Engineer: What surface of the target does the binder cover?

Analyst: A largely helical, hydrophobic patch edged by charged residues, on an SCP2 domain-containing protein from Eubacteriales. The structures and binding effects here may be plausible, but all are computed and none is measured.

Engineer: The target sequence is: MTYAEFFSEIKGKFMEADVSDISEHLAYQFNIVGEAEGIFYVEVKDGAICVEPYEYFDRDAMFTGKAETFMKIAAGKLDPVLAVTLQKLKVEGDIGKALRLKEFIDKKSNSDNES

The starting antibody Fv is: VH: DVQLQESGPSLVKPSQTLSLTCSVTGDSISDHSYSWIRKFPGNRLEYMGYVDDDGDTYYNPSLKSRISITRDTSKNQYYLDLNSVTTEDTATYYCANIDRYYWGQGTLVTVSA VL: DIVLTQSPATLSVTPGNSVSLSCRASQSVYLLLHWYQQKSHESPRLLIKYSSELFSGIPSRFRGRGRGTRFRLSINSVETEDFGMYFCQQLSTRPLTFGGGTKLEIK

The two are predicted to dock like this:
Amino acid sequence: MTYAEFFSEIKGKFMEADVSDISEHLAYQFNIVGEAEGIFYVEVKDGAICVEPYEYFDRDAMFTGKAETFMKIAAGKLDPVLAVTLQKLKVEGDIGKALRLKEFIDKKSNSDNES
Amino acid sequence: DVQLQESGPSLVKPSQTLSLTCSVTGDSISDHSYSWIRKFPGNRLEYMGYVDDDGDTYYNPSLKSRISITRDTSKNQYYLDLNSVTTEDTATYYCANIDRYYWGQGTLVTVSA
Amino acid sequence: DIVLTQSPATLSVTPGNSVSLSCRASQSVYLLLHWYQQKSHESPRLLIKYSSELFSGIPSRFRGRGRGTRFRLSINSVETEDFGMYFCQQLSTRPLTFGGGTKLEIK
Repeated sequence: MTYAEFFSEIKGKFMEADVSDISEHLAYQFNIVGEAEGIFYVEVKDGAICVEPYEYFDRDAMFTGKAETFMKIAAGKLDPVLAVTLQKLKVEGDIGKALRLKEFIDKKSNSDNES
Repeated sequence: DVQLQESGPSLVKPSQTLSLTCSVTGDSISDHSYSWIRKFPGNRLEYMGYVDDDGDTYYNPSLKSRISITRDTSKNQYYLDLNSVTTEDTATYYCANIDRYYWGQGTLVTVSA
Repeated sequence: DIVLTQSPATLSVTPGNSVSLSCRASQSVYLLLHWYQQKSHESPRLLIKYSSELFSGIPSRFRGRGRGTRFRLSINSVETEDFGMYFCQQLSTRPLTFGGGTKLEIK
């Protein structure tokens, strides 16, 4: 899997999140190590989400892990909290704001189930 | 439809190695992390360690010199070895899937001279 | 290691009444706490994920709340099948640890 293939897949998953009622400015950096090595950021601002293959210096939290770890999380095969606990995923920065990201993803998933 | 089942001896002598097998059906052990947990007489639970989806292990520091967790993905089994047991290792041993929350039925292992 | 202290150790209740069980962590575990039920001769059964998320198939009379260092499990209108042991588990820091348990028994 190339970085470009990985980024396209992950961007698609993030763009599914409903952040329209979020008033906070949130920024997250992602560092992919090993195969498909690269970086990207996710920004929530003015009720919109932006995902770009660039560094975000003034980020709230930073996540580091292998591409396959992120793909398992996106597929629902690995709980992201457990990934951190099991040290498959490293989190640096504001832990509370990192958990905010999980809330957005979980909320989107619950809405889909109720439809 | 995921099932975990512990197997192994119910009686082990002090100073020997306690060896248990967890057989998993309905799921591939390559896809998830799997653990060993024990419950002592008096209902205290202890998290012993796990093997992750990459085959890497973590051991509770309280057991690190004595514990080994291994797996055989072709048999869809993972294993516990606990060396140099004493009567204080008498417990019910459970295998469990960490992030899907399936548990085996448990197996009582008594360590007695 | 993060120590989880559960209280009370034993709780006697008449079916139909409500109860509340406590779990206190030695340091913040944020929302990263699960609740398990274990009946005699059975394996532990997950009730509540991440402080307050009801696990699939668990009756709505079970409710979790709390964050940081203080957590509670409530059972509204206790039924006879609810008697047994209750454990909290933290997932913040390795090794994962369990509380000492609360025994729920018939009064």

Numbering runs sequentially along each chain, with binder residues marked HC (heavy) or LC (light) and target residues unmarked. The first step combines HC Y101I, LC Y30V and LC R94Q. What happens?

Analyst: HC Tyr101 grazes Leu82, LC Tyr30 rests on Ile95, and LC Arg94 lies against Thr85 and hydrogen-bonds to Gln87. Predicted binding is weaker. HC Ile101 has no lasting contact, LC Val30 only brushes Leu99, and LC Gln94 only brushes Thr85. Lost packing probably matters, though no single change can be blamed.

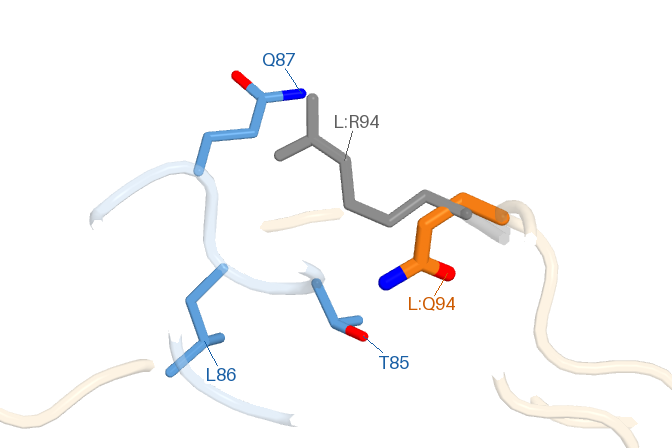
LC R94Q near Thr85, Leu86 and Gln87, with the old side chain gray, the new one orange and target residues blue. Only one of the repeated predictions is pictured each time, with dashes for its possible hydrogen bonds; some don't hold up in repeat predictions, and the text doesn't count them.

Engineer: What about HC S33A with LC L91V?

Analyst: HC Ser33 skims Leu86, and LC Leu91 hydrogen-bonds to Thr85 through its backbone. The pair is predicted to be neutral. Both contacts persist, and a backbone bond need not depend on the side chain.

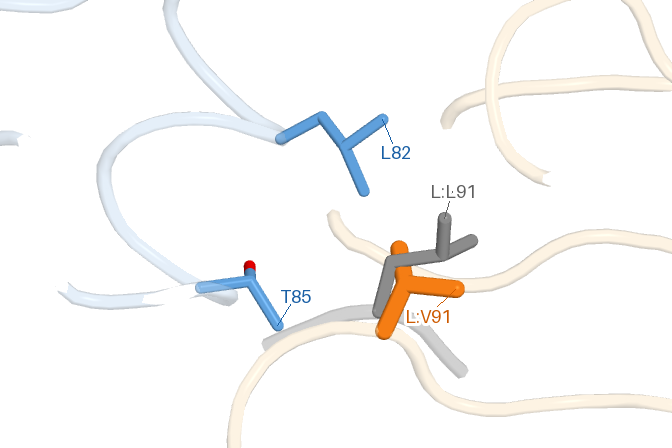
LC L91V beside Leu82 and Thr85.

Engineer: And HC D99N?

Analyst: HC Asp99, in CDR-H3, sits against Leu82. The variant ranks lower. HC Asn99 only grazes Leu78 and Leu82, and LC Arg94 stops packing against Thr85, suggesting a looser fit in this setting.

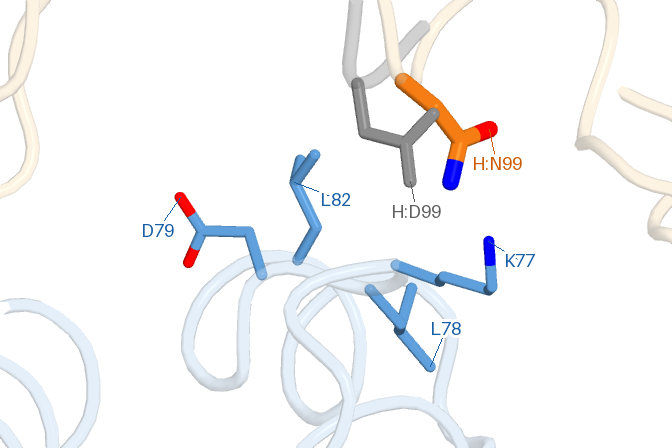
HC D99N among Lys77, Leu78, Asp79 and Leu82.

Engineer: How does HC S33A do alone?

Analyst: The serine, in CDR-H1, lightly touches Leu86. Computed binding hardly moves. Alanine keeps that touch, so the hydroxyl seems dispensable.

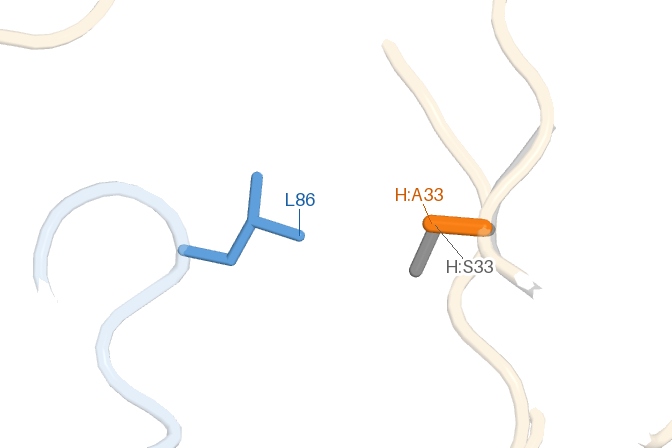
HC S33A next to Leu86.

Engineer: And LC L91V alone?

Analyst: This CDR-L3 leucine makes the backbone bond to Thr85. The variant ranks about level. Valine keeps the bond, and the starting design remains the running best.

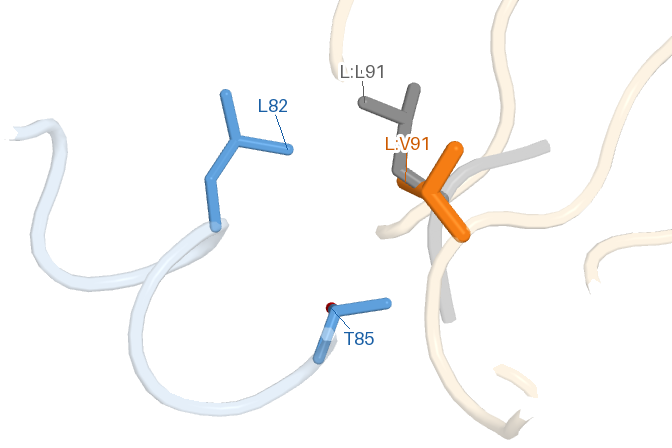
LC L91V with Leu82 and Thr85.

Engineer: Suppose both changes join LC L31Y?

Analyst: HC Ser33 and LC Leu91 meet Leu86 and Thr85 as before, while LC Leu31, in CDR-L1, has no stable contact. Computed binding goes up, and all three changes enter the running best. LC Tyr31 lies against Leu99 and hydrogen-bonds to its backbone, and LC Tyr30 and LC Leu32 now reach Leu99 too. HC Ala33 settles onto Leu86, while LC Val91 loses its backbone bond. Since the other two changes were neutral together, the tyrosine likely drives the gain.

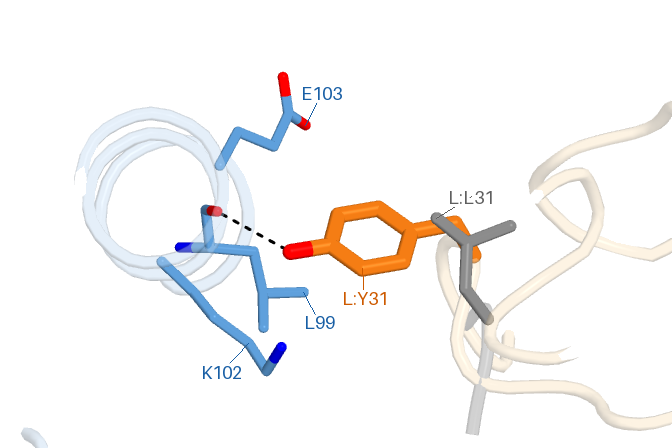
LC L31Y beside Leu99, Lys102 and Glu103.

Engineer: What does LC R94T do to that design?

Analyst: LC Arg94 now lies along Thr85 and Gln87, bonding to the Thr85 backbone. The change is predicted to be neutral and is not kept. Threonine merely brushes Thr85, so the arginine's contacts apparently add little overall.

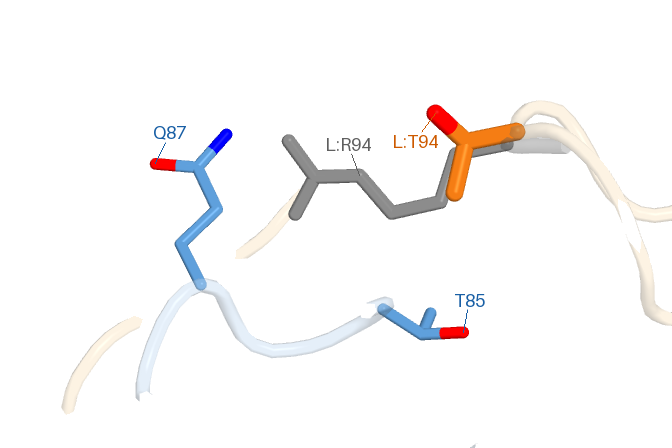
LC R94T near Thr85 and Gln87.

Engineer: Next come LC Y31F, LC V91I and LC L96I.

Analyst: LC Tyr31 holds Leu99, LC Val91 skims Val81 and Thr85, and LC Leu96 skims Thr85. The result is a poorer predicted binder. LC Ile91 meets Val81, and LC Ile96 still skims Thr85. LC Phe31 covers Leu99, Lys102 and Glu103 but has no hydroxyl to bond with the Leu99 backbone. That loss is a plausible cause, though it is not isolated.

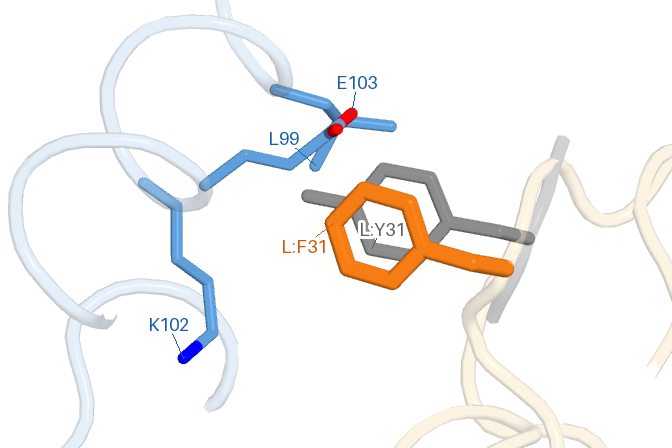
LC Y31F with Leu99, Lys102 and Glu103.

Engineer: How about HC Y50V, HC D54M and LC R94L?

Analyst: HC Tyr50 rests on Leu86 and, like LC Arg94, bonds to the Thr85 backbone. HC Asp54 forms a salt bridge with Lys88, close to the like-charged Glu68. Together the changes are predicted to be deleterious. LC Leu94 lies against Thr85 and Leu86, but HC Val50 hardly reaches Leu86 and HC Met54 cannot form the bridge. Since LC position 94 tolerated threonine, the CDR-H2 losses are the likelier cause.

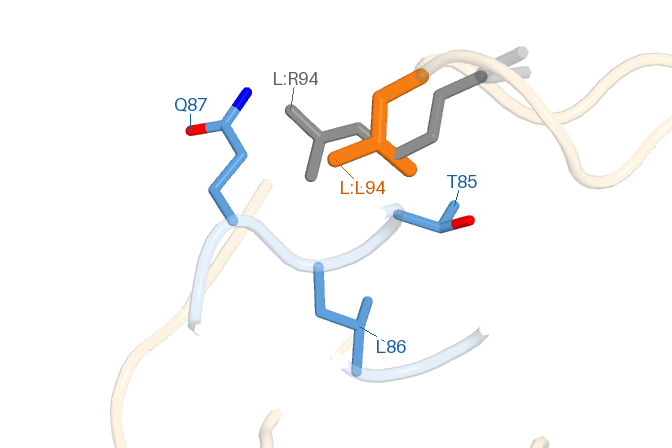
LC R94L beside Thr85, Leu86 and Gln87.

Engineer: What follows from LC Y30N?

Analyst: LC Tyr30 spreads across Ile95, Gly96 and Leu99. Computed binding goes down. Asparagine just grazes Leu99, and HC Ala33 and HC Asp52 slip off Leu86. A small polar side chain probably cannot replace a broad ring on this nonpolar surface.

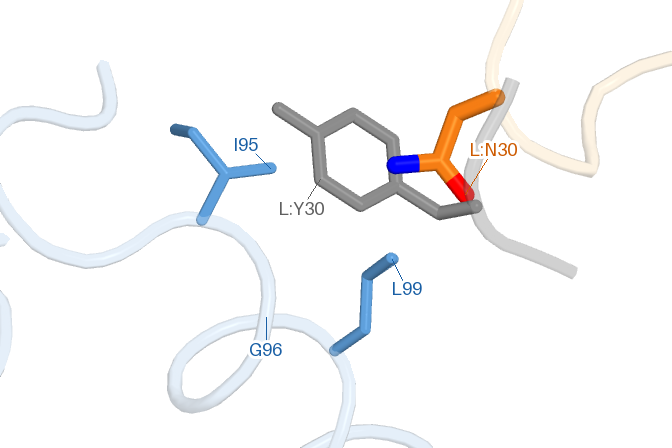
LC Y30N near Ile95, Gly96 and Leu99.

Engineer: And HC D99N on the current running best?

Analyst: HC Asp99 still sits against Leu82. This time the variant ranks higher and becomes the running best. Asparagine keeps the same contact, so the contacts do not explain the gain. Shedding a charge beside leucine may help when the packing survives, as it did not in the starting design.

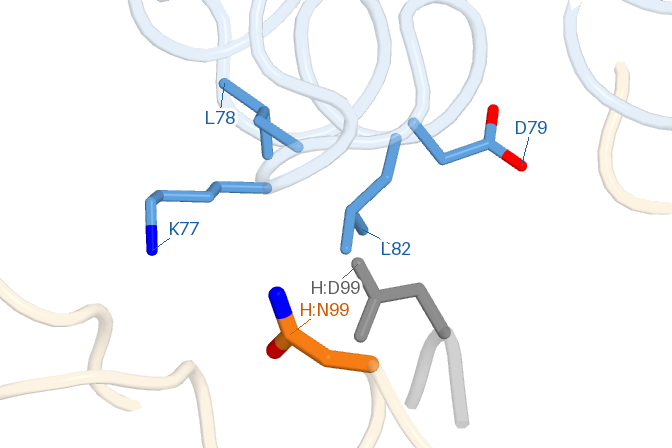
HC D99N with Lys77, Leu78, Asp79 and Leu82.

Engineer: What about HC Y101S?

Analyst: HC Tyr101 only brushes Asp79. Predicted binding is essentially unchanged, and the tyrosine stays. Serine makes no lasting contact, which suggests this position is peripheral.

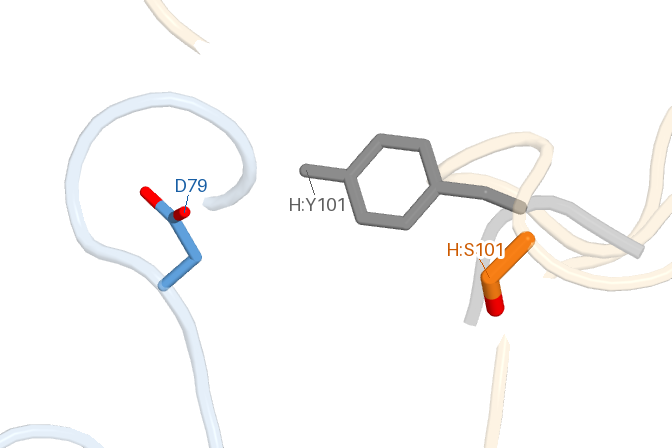
HC Y101S near Asp79.

Engineer: Then LC Y30S with LC L32H?

Analyst: LC Tyr30 covers Ile95, Gly96 and Leu99, while LC Leu32 spans Val81 and Leu99. Predicted binding is far weaker. The binder shifts on the target, LC Ser30 loses contact, and LC His32 retains only Val81. Stripping hydrophobic cover from around Leu99 is the likely reason, with each change's share unknown.

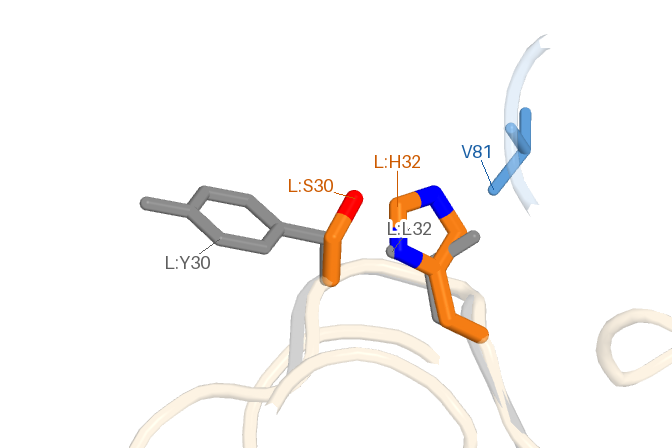
LC Y30S and LC L32H near Val81, with the old binder overlaid on the new placement.

Engineer: How do HC I98M and LC S92L fare?

Analyst: HC Ile98 contacts Leu82, and LC Ser92 has no regular partner. The pair gives a better predicted binder, and both changes join the running best. HC Met98 reaches Leu82 and Leu86, while LC Leu92 lightly touches Ile95. Methionine's flexible length may suit the two leucines, but either change could contribute.

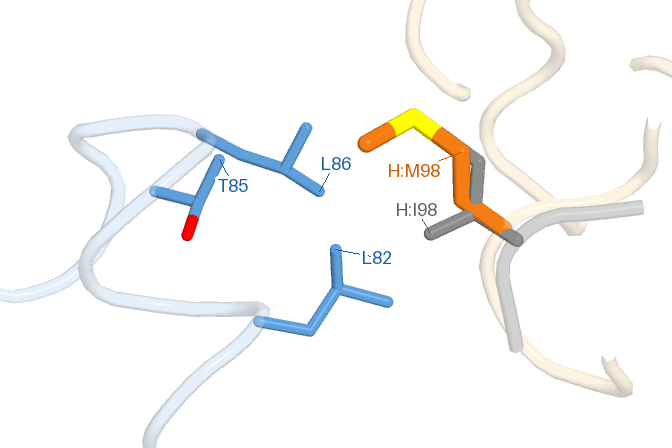
HC I98M beside Leu82, Thr85 and Leu86.

Engineer: And LC L32H with LC Y50L?

Analyst: LC Leu32 spans Val81 and Leu99. LC Tyr50, in CDR-L2, hydrogen-bonds to Asp79 and lies against it, Val81 and Lys102. This variant ranks far lower. LC His32 only grazes Val81 and Ile95, LC Leu50 keeps just Val81, and the HC salt bridges rearrange. Both large drops share LC His32, which makes it suspect, but it never appears alone.

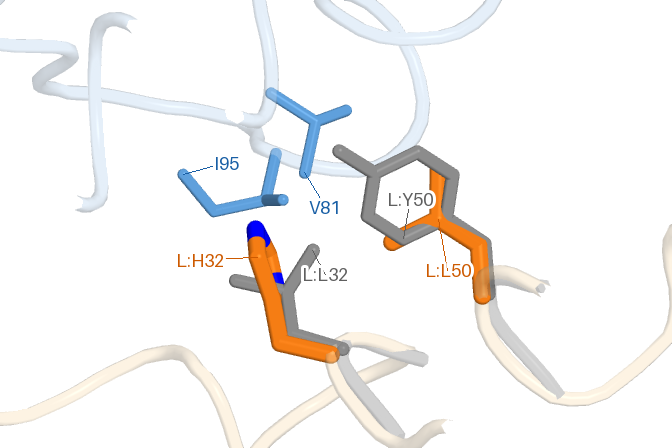
LC Y50L and LC L32H near Val81 and Ile95, with the old binder overlaid on the new placement.

Engineer: Which design is best overall?

Analyst: The one carrying HC S33A, I98M and D99N with LC L31Y, L91V and S92L. It ranks far higher than the start, and its interface is predicted with confidence.

Its sequence is: VH: DVQLQESGPSLVKPSQTLSLTCSVTGDSISDHAYSWIRKFPGNRLEYMGYVDDDGDTYYNPSLKSRISITRDTSKNQYYLDLNSVTTEDTATYYCANMNRYYWGQGTLVTVSA VL: DIVLTQSPATLSVTPGNSVSLSCRASQSVYYLLHWYQQKSHESPRLLIKYSSELFSGIPSRFRGRGRGTRFRLSINSVETEDFGMYFCQQVLTRPLTFGGGTKLEIK

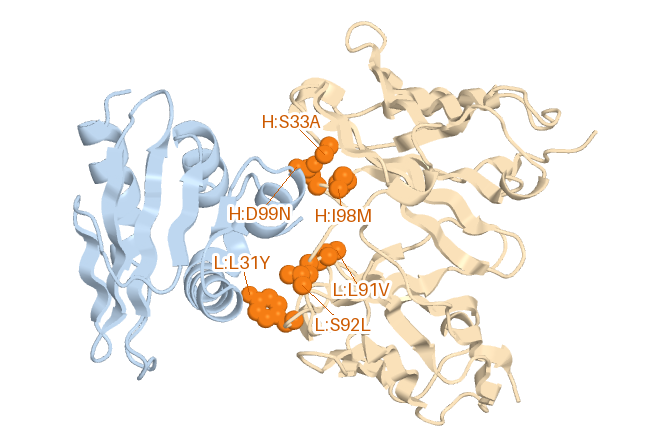
The final complex, with the target pale blue, the binder pale orange and the side chains that differ from the start as orange spheres.

Engineer: So what does this target want from a binder?

Analyst: The predictions favor hydrophobic cover with polar anchors at its edges. Around Val81, Ile95 and Leu99, that means LC Tyr30, LC Leu32 and LC Tyr31, which also bonds to the Leu99 backbone. Leu82 and Leu86 are covered by HC Met98 and HC Tyr50, with HC Asn99 helping only in the right setting.

At the rim, the best model pairs HC Asp52, HC Asp53 and HC Asp54 with Lys88, and LC Tyr50 with Asp79, though none is tested singly. HC positions 33 and 101 and LC positions 91 and 94 tolerate some substitution. The predictions argue against small side chains at LC position 30 and, less certainly, against histidine at LC position 32 or losing the tyrosines that hydrogen-bond to the target.